The target is Immunity protein 63 domain-containing protein.

Target sequence: MIVPGRPLDAKSSELQAEINRVAAQLGIRPMTVGLLTNDGLNVYVDDAGLYHFTFYERGQLGFDRAGSLDDALYWYFEDRVADDAAAWSDRKQRFQYEYDELSRFNPEWAKRRVRELAANFRRRRPDEPNPEGISLLPDIGEPL

Starting binder: MRAYRRLKLNEEQLERLKEIAPEVYEEIMKDPDSRSGERKRDPDGNDVLVSYRKGKLVPVPLDYI

This is the structural model for those sequences.
């Protein structure tokens, strides 16, 4: 666990530098790397070298996603883009906006997001061959 | 970083919300000028709109509205 205000180790310093790069692309203040379990979102790397994107609410774990550095940066970037995209009233345009923003930074992240959205729509309606939300997604050159 | 974000719903989102989750719609419309709920991630990481009804959290996936 990384306590705010302490010097970062090499992996945490690298993560912070990458978070800063993503935030600069989005024109926002970067998130500070570290783990605070009392409230909110965190991005950090553990002692085993696994990267985490977590949410705590009043000391209780809400979610913990763990993966590679690329996963952590994707989760951070996607969360920030999705937050900005919430203003779009038309869902097809909202999904296209998310895709376009992710593509400017990392085209593979943009495709990943579309695949995740498609999987989510299919998971909610597993007996339907073409769930309602699938037709709203950007074309990524592969079946969804 | 703070996870709680207020989301003011536009008319199209309110119409879809009324259709798929009328109890959440009615709760949000108790304050029709605000028309807001909390935006957060559920335990599976899904982006949701949440509202409290009778002390219970009622999440609605944002991708559906």
């Amino acid at each position: 666990m990384i306590v705010p205000g302490r010097p970062l180790d090499a992996k945490s310093s690298e993560l912070q530098a990458e978070i800063n790069r993503v935030a600069a692309q989005l024109g926002i203040r970067p998130m500070t790397v570290g783990l605070l379990t009392n409230d909110g979102l965190n991005v950090y790397v553990d002692d085993a070298g696994l990267y985490h994107f977590t949410f705590y609410e009043r000391g209780q774990l809400g979610f913990d996603r763990a993966g590679s550095l690329d996963d952590a940066l994707y989760w951070y970037f996607e969360d920030r883009v999705a937050d900005d995209a919430a203003a779009w009233s038309d869902r097809k345009q909202r999904f296209q906006y998310e895709y376009d923003e992710l593509s400017r930074f990392n085209p593979e992240w943009a495709k990943r997001r579309v695949r995740e959205l498609a999987a989510n729509f299919r998971r909610r309606r597993p007996d339907e061959p073409n769930p309602e939300g699938i037709s709203l997604l950007p074309d990524i050159g592969e079946p969804l | 970083m703070r996870a709680y974000r207020r989301l003011k719903l536009n008319e199209e989102q309110l119409e879809r919300l009324k259709e798929i989750a009328p109890e959440v719609y009615e709760e949000i419309m108790k304050d029709p000028d605000s028309r807001s709920g909390e935006r957060k991630r559920d335990p599976d990481g899904n982006d949701v709109l949440v509202s409290y009804r009778k002390g219970k959290l009622v999440p609605v996936p944002l991708d559906y509205i």

All structures and binding effects described here are computed, and none has been measured.

## Variant 1: L7I, D33E, R39L

Relative to the starting design, L7I, D33E and R39L make an about equivalent predicted binder, so the start remains the current lead. The binder's Arg39 forms a salt bridge with target Asp83 and a hydrogen bond to the Ala82 backbone, whereas leucine only brushes target Ala86. Ile7 and Glu33 make no lasting contact. The binder shifts, and its Arg5 and Asn10 gain hydrogen bonds, which may offset the loss.

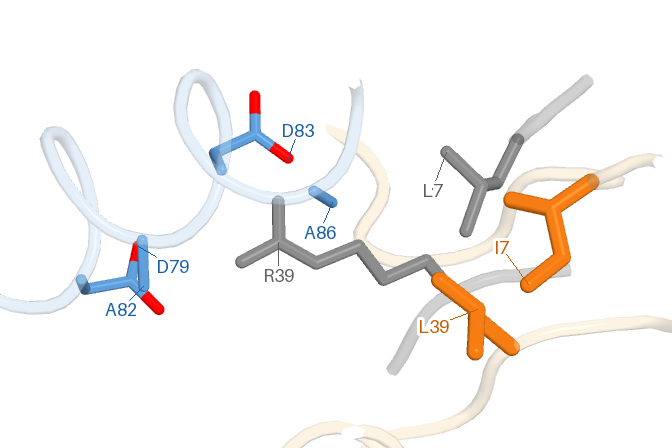
R39L and L7I near target Asp79, Ala82, Asp83 and Ala86, with old side chains gray, new ones orange and target residues blue. Here and below, any dashes link polar atoms that lie close in one sampled model; the text counts only contacts that most of the models share.

## Variant 2: K40F, N46D

With K40F and N46D in place, the binder is predicted to underperform the current lead. Phenylalanine cannot keep the salt bridge from binder Lys40 to target Glu57, while binder Asn46 only grazes target Asn120. The lost charge pair is a plausible cause, but the variant has no reliable placement to inspect.

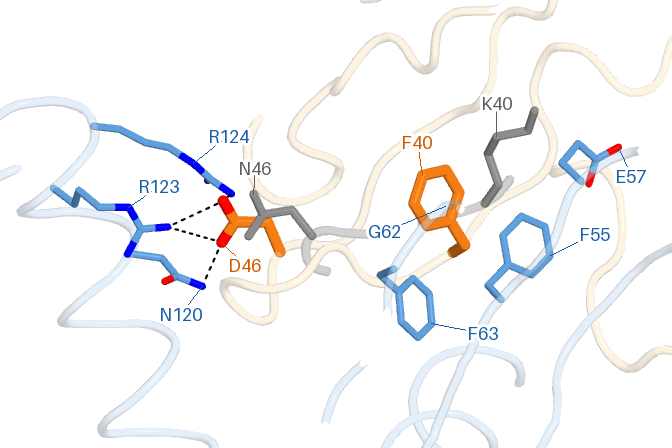
N46D and K40F with target Phe55, Glu57, Asn120 and Arg124.

## Variant 3: R5H, K40I

R5H and K40I together are computed to be unfavorable. In the lead, binder Arg5 pairs with target Asp79 and Asp83, and binder Lys40 with Glu57. A shorter, mostly neutral histidine and a nonpolar isoleucine are poor partners for these acids, which may be why no convincing complex emerges.

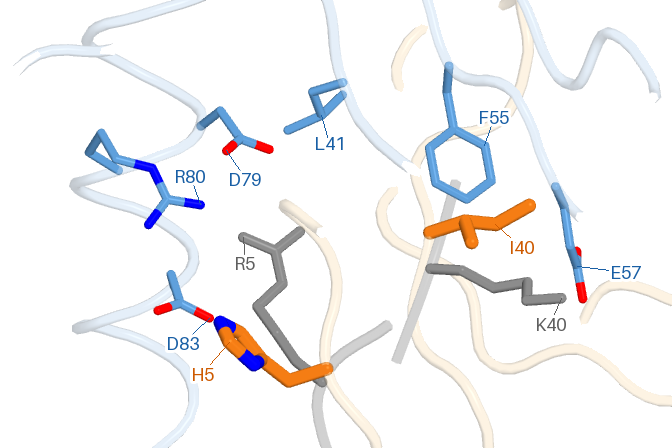
R5H and K40I with target Glu57, Asp79, Arg80 and Asp83.

## Variant 4: L7K, D42E

Compared with the current lead, L7K and D42E give a poorer predicted binder, with an uncertain position on the target. Both original residues are peripheral: binder Leu7 skims target Ala86, and binder Asp42 skims Gly62 and Phe63. Such light contacts do not explain the decline.

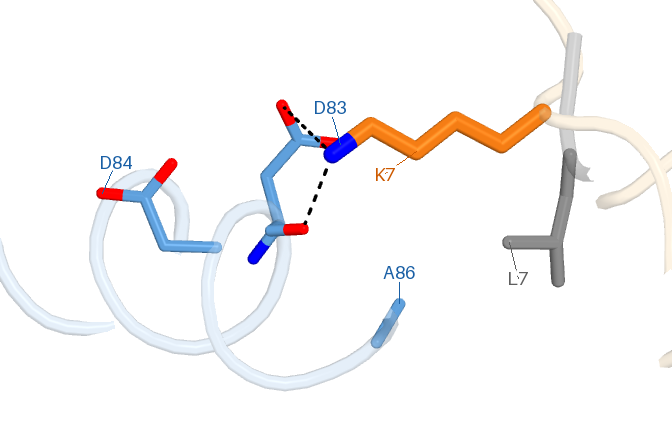
L7K beside target Asp83, Asp84 and Ala86.

## Variant 5: M1H, Y4R, I65K

Carrying M1H, Y4R and I65K, the binder is expected to fall far short of the current lead. In the lead, its Met1 rests on target Met31 and Leu41, Tyr4 lies against Glu57, and the Ile65 backbone hydrogen-bonds to Arg94. The mutations make both ends more polar and put a positive charge where the target offers an arginine. Either could hurt, but the variant's docking is too doubtful to say.

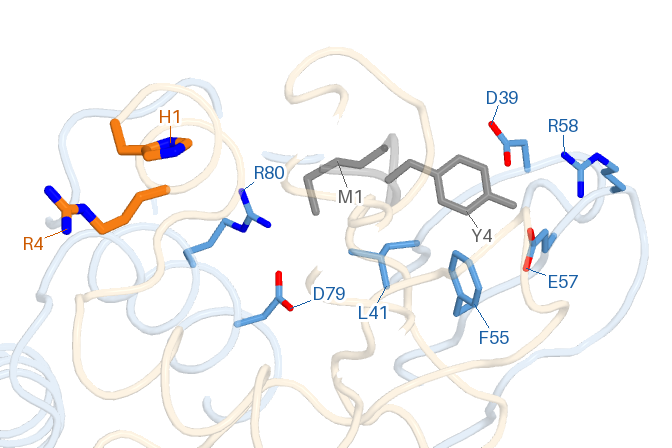
M1H and Y4R, overlaid on the lead's pose, with target Leu41, Phe55 and Glu57.

## Variant 6: R39Y, P43M, I65V

R39Y, P43M and I65V are unfavorable in the prediction, and no dependable pose results. Tyrosine gives up binder Arg39's salt bridge to target Asp83, though variant 1 survived that loss. The ring's bulk might matter, as might freeing the binder loop at Pro43, which skirts target Gly62 and Phe63. Valine could in principle keep the terminal backbone bond to target Arg94.

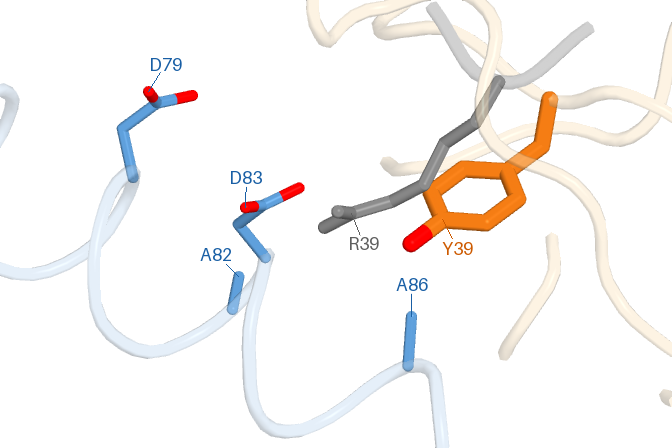
R39Y near target Asp79, Ala82, Asp83 and Ala86.

## Variant 7: N10Y, R39I

Relative to the current lead, N10Y and R39I yield a roughly equivalent modelled binder, and neither is kept. Binder Tyr10 lies against target Ser89, as asparagine did, and adds a hydrogen bond to the Ala87 backbone. Ile39 loses the arginine's hold on target Ala82 and Asp83. Again that salt bridge looks dispensable, at least when other contacts form.

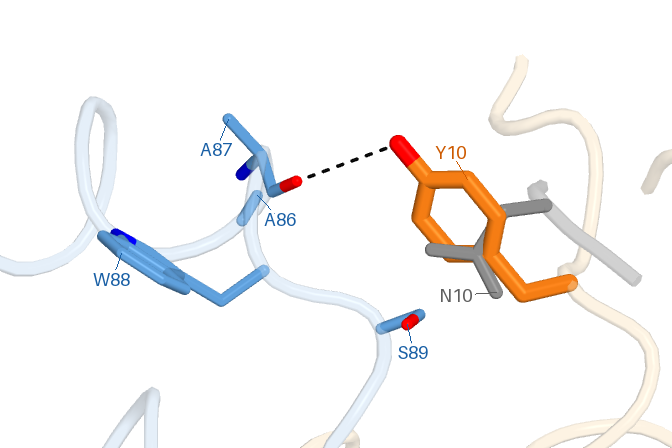
N10Y beside target Ala86, Ala87, Trp88 and Ser89.

## Variant 8: E12Q, Q13E

With E12Q and Q13E, the binder is predicted to trail the current lead. The pair moves a negative charge one step along the binder's first helix, from Glu12, which leans on target Ser89, to a position at the fringe of Ala86, Trp88 and Arg94. The variant cannot be placed with confidence, and the old contacts offer no clear reason.

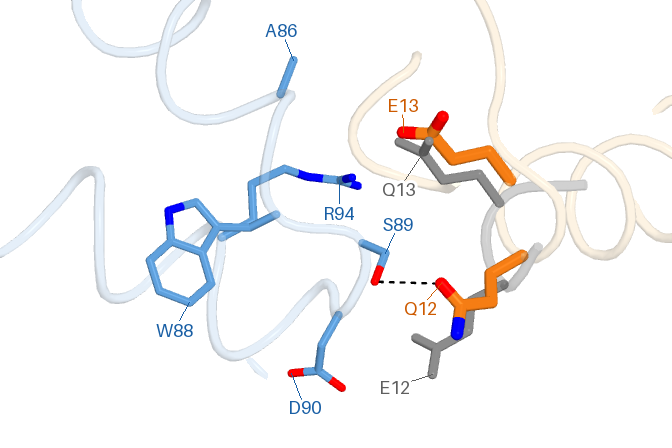
Q13E and E12Q near target Trp88, Ser89, Asp90 and Arg94.

## Variant 9: R5H, R39L

The combination of R5H and R39L is predicted to be unfavorable, leaving the binding mode unresolved. It removes both binder arginines that pair with target Asp83, along with Arg5's bridge to Asp79. Since Leu39 was tolerated in variant 1, suspicion falls on His5, or on losing both charges at once.

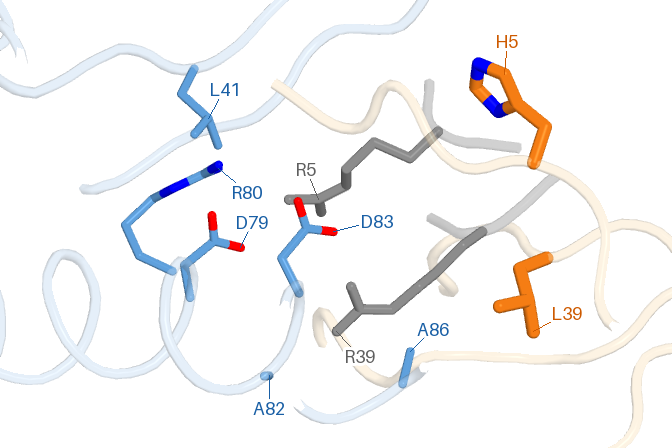
R39L and R5H with target Asp79, Ala82 and Asp83.

## Variant 10: D42M, L62Y

Relative to the current lead, D42M and L62Y make a far better predicted binder, and this variant becomes the lead. Binder Leu62 offered only a backbone hydrogen bond to target Arg94. Tyrosine keeps it, lies against Ala86 and Arg94, and hydrogen-bonds to the Ala86 backbone, a good use of a flat ring with a polar tip. Binder Met42 sits lightly by target Gly62, Phe63 and Arg65.

The pose also moves: binder Tyr4 now meets target Asp79 and Asp83, while Arg5 trades its Asp83 salt bridge for one with Asp84. Tyr62 has the more visible role, but the two mutations are not tested separately.

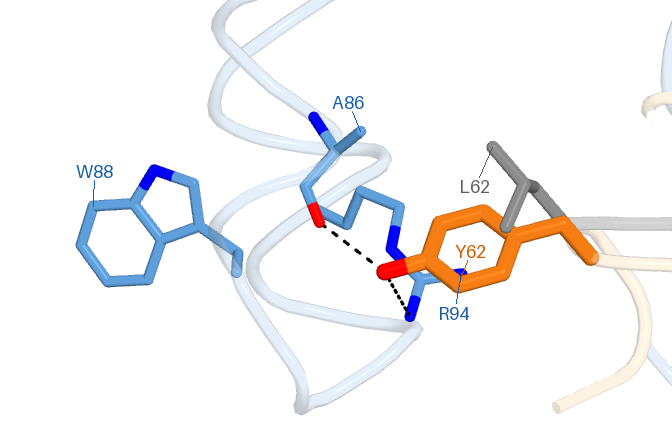
L62Y with target Ala86, Trp88 and Arg94.

## Variant 11: R5Q, Y62H

With R5Q and Y62H in place, the binder is computed to underperform the new lead. Binder Gln5 still touches target Asp83 but loses arginine's hydrogen bonds there and its salt bridge to Asp84. Binder His62 stays against target Ala86 and Arg94 without bonding to the Ala86 backbone, and binder Tyr4 lets go of Asp79. Filling the space seems insufficient without the polar links.

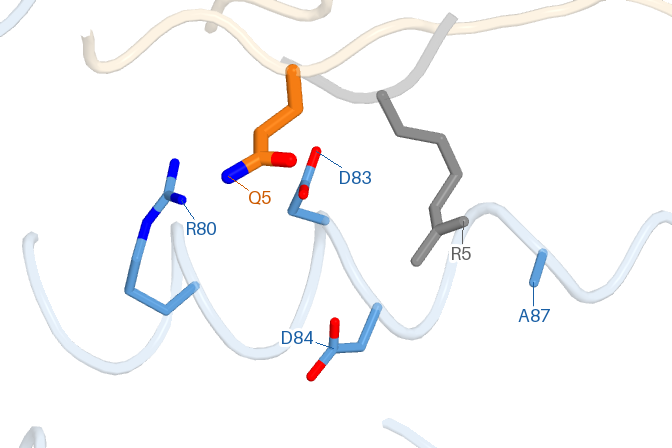
R5Q near target Arg80, Asp83, Asp84 and Ala87.

## Variant 12: Y4V, I65E

Y4V with I65E is modelled as strongly unfavorable, and no trustworthy complex forms. The lead's Tyr4 covers target Leu41 and Phe55 and hydrogen-bonds to Asp79, a span valine cannot make. Binder Ile65 is only loosely near target Ser89, Arg91 and Arg94, so the missing ring is the likelier cause, though not an isolated one.

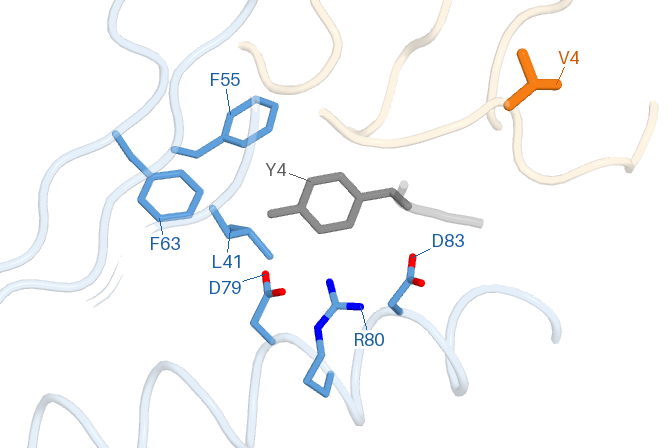
Y4V, superimposed on the lead's pose, with target Leu41, Phe55, Asp79 and Asp83.

## Variant 13: Y62L, Y64S

Against the current lead, Y62L and Y64S make a much poorer predicted binder. Binder Leu62 retains contact with target Ala86 and the backbone bond to Arg94, but has no hydroxyl for the Ala86 backbone. Binder Tyr64 lay against target Phe121 and Arg124 and bonded to the Asn120 backbone; serine merely grazes Arg91. The pose shifts, consistent with these rings anchoring the binder's tail.

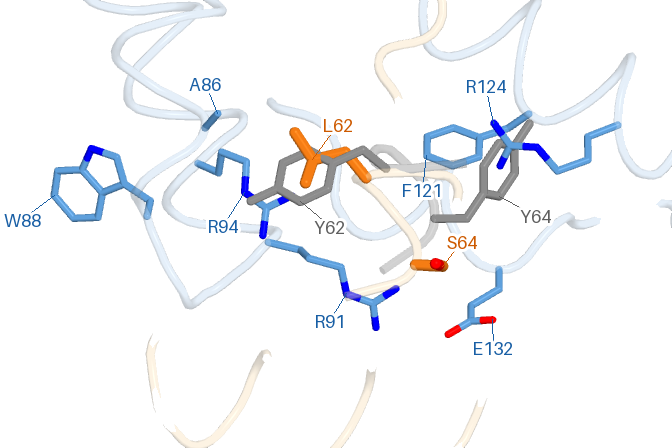
Y62L and Y64S with target Ala86, Arg94, Phe121 and Arg124.

## Variant 14: R5F, L7W, I65N

Once R5F, L7W and I65N are introduced, the binder is expected to lag far behind the current lead, with no well-defined pose. Phenylalanine cannot reproduce binder Arg5's side-chain bonds to target Asp83 and Asp84. Tryptophan may crowd target Ala86, where binder Leu7 now rests, while binder position 65 had little contact to lose.

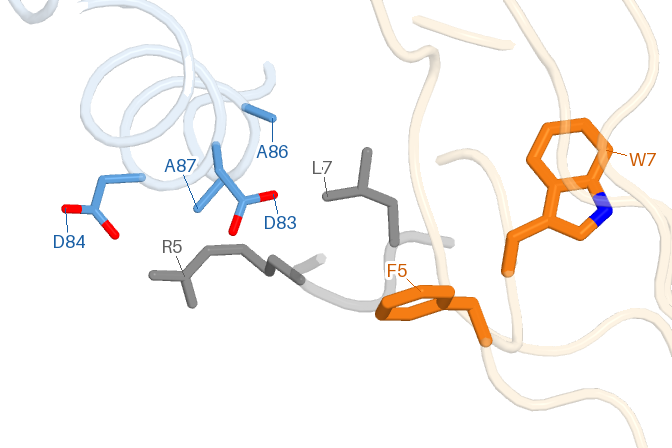
R5F and L7W, laid onto the lead's pose, near target Asp83, Asp84, Ala86 and Ala87.

## Variant 15: I20T, R41L, Y62R

I20T, R41L and Y62R are together predicted to be highly unfavorable. Leucine gives up binder Arg41's salt bridge to target Glu78. Binder Arg62 leaves target Ala86 for Ala82 and pairs with Glu98, but also approaches the positive Arg113. Binder Thr20 gains a backbone hydrogen bond to target Arg124. The binder moves and its Tyr4 loses Asp79 and Asp83, so the new bonds apparently do not repay the losses.

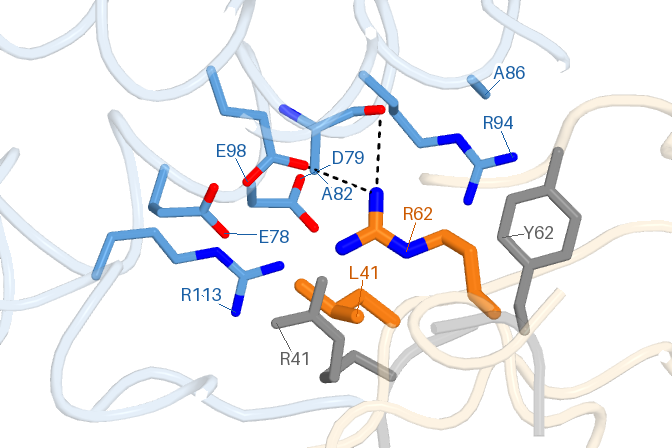
Y62R and R41L with target Glu78, Ala82, Ala86, Glu98 and Arg113.

## Variant 16: Y4H, Y64K

Relative to the current lead, Y4H and Y64K give a far weaker predicted binder that cannot be docked reliably. Histidine probably covers target Leu41 and Phe55 less well than binder Tyr4. Lysine removes binder Tyr64's ring from target Phe121 and could bring a positive charge toward Arg124.

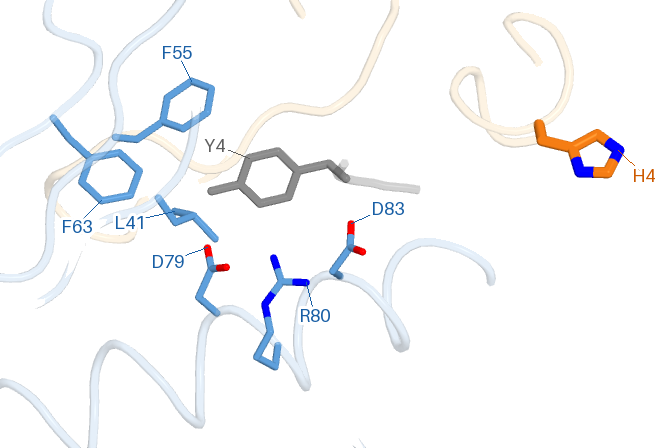
Y4H, overlaid on the lead's pose, with target Leu41, Phe55 and Asp79.

## Variant 17: R5H, Q13H, K40Y

With R5H, Q13H and K40Y, the binder is modelled to perform far below the current lead, and its placement is unclear. Histidine again replaces binder Arg5, now the partner of target Asp83 and Asp84. Binder Lys40 lay against target Phe55, and binder Gln13 at the edge of Ser89 and Arg94. Positions 5 and 40 recur in weaker variants, but never change alone.

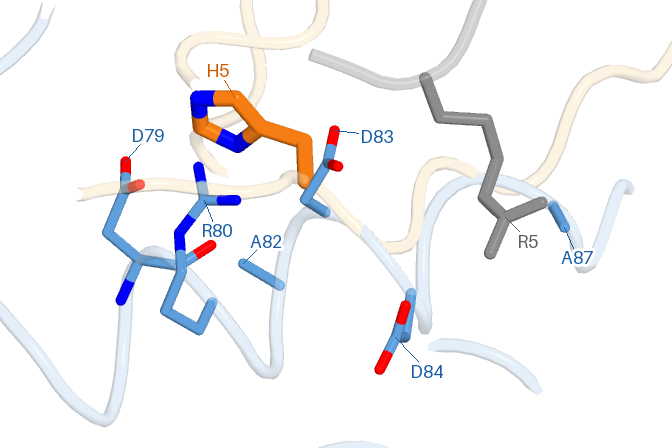
R5H, superimposed on the lead's pose, near target Asp79, Asp83 and Asp84.

## Variant 18: A3G, N46R, R53I

A3G, N46R and R53I are predicted to be favorable, and all three are kept. Binder Ala3 only brushed target Arg80 and Asp83, whereas Gly3 makes a backbone hydrogen bond to Arg80, perhaps because the loop can bend more freely. Binder Arg46 just reaches target Asn120, and position 53 stays off the interface. Elsewhere, binder Arg5 regains its salt bridge to target Asp83 and Asn10 bonds to Ser89, so the credit cannot go to one mutation.

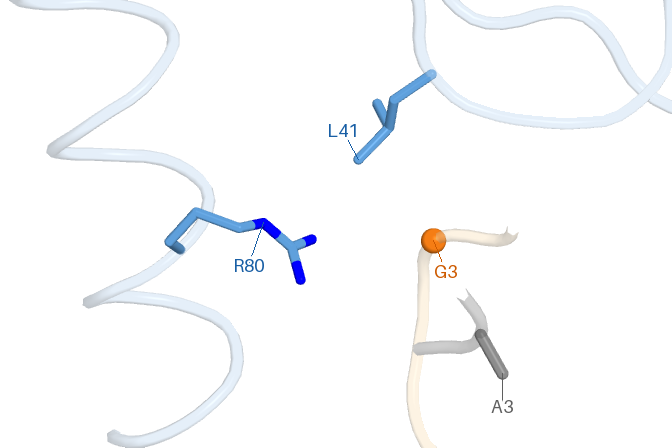
A3G beside target Leu41 and Arg80.

## What the target wants

The best design is variant 18, which carries A3G, D42M, N46R, R53I and L62Y. It is predicted to bind far better than the start, with a confidently modelled interface.

Final binder: MRGYRRLKLNEEQLERLKEIAPEVYEEIMKDPDSRSGERKRMPDGRDVLVSYIKGKLVPVPYDYI

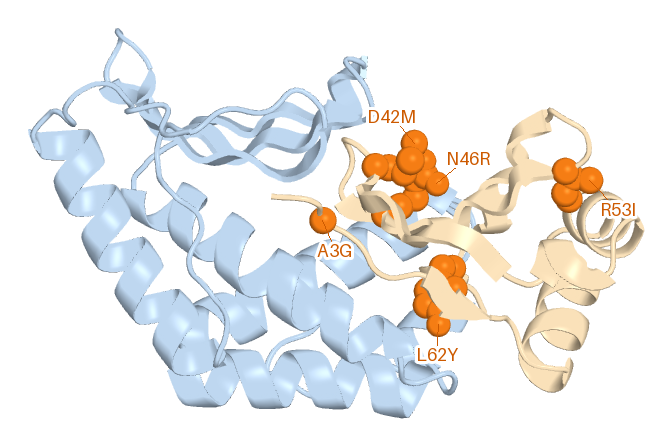
The final complex, with the target pale blue, the binder pale orange and side chains that differ from the start as orange spheres.

The predictions favor three binder tyrosines, each combining ring contact with a hydrogen bond: Tyr4 at target Leu41, Phe55 and Asp79, Tyr62 at Ala86 and Arg94, and Tyr64 at Asn120, Phe121 and Arg124. They also favor long, positive side chains facing the target's acids: binder Arg5 at Asp83 and Asp84, Lys40 at Glu57, and Arg41 at Glu78 and Asp79. Glycine suits binder position 3, where the backbone meets target Arg80. Binder Arg39 pairs with target Asp83 but seems more negotiable, since leucine and isoleucine each appeared there in a level variant.

The predictions argue against shrinking those tyrosines, neutralizing binder positions 5, 40 or 41, or putting positive side chains at 62 or 64, near the target's arginines. Every variant changed several residues, so these preferences are inferred from recurring patterns and contacts.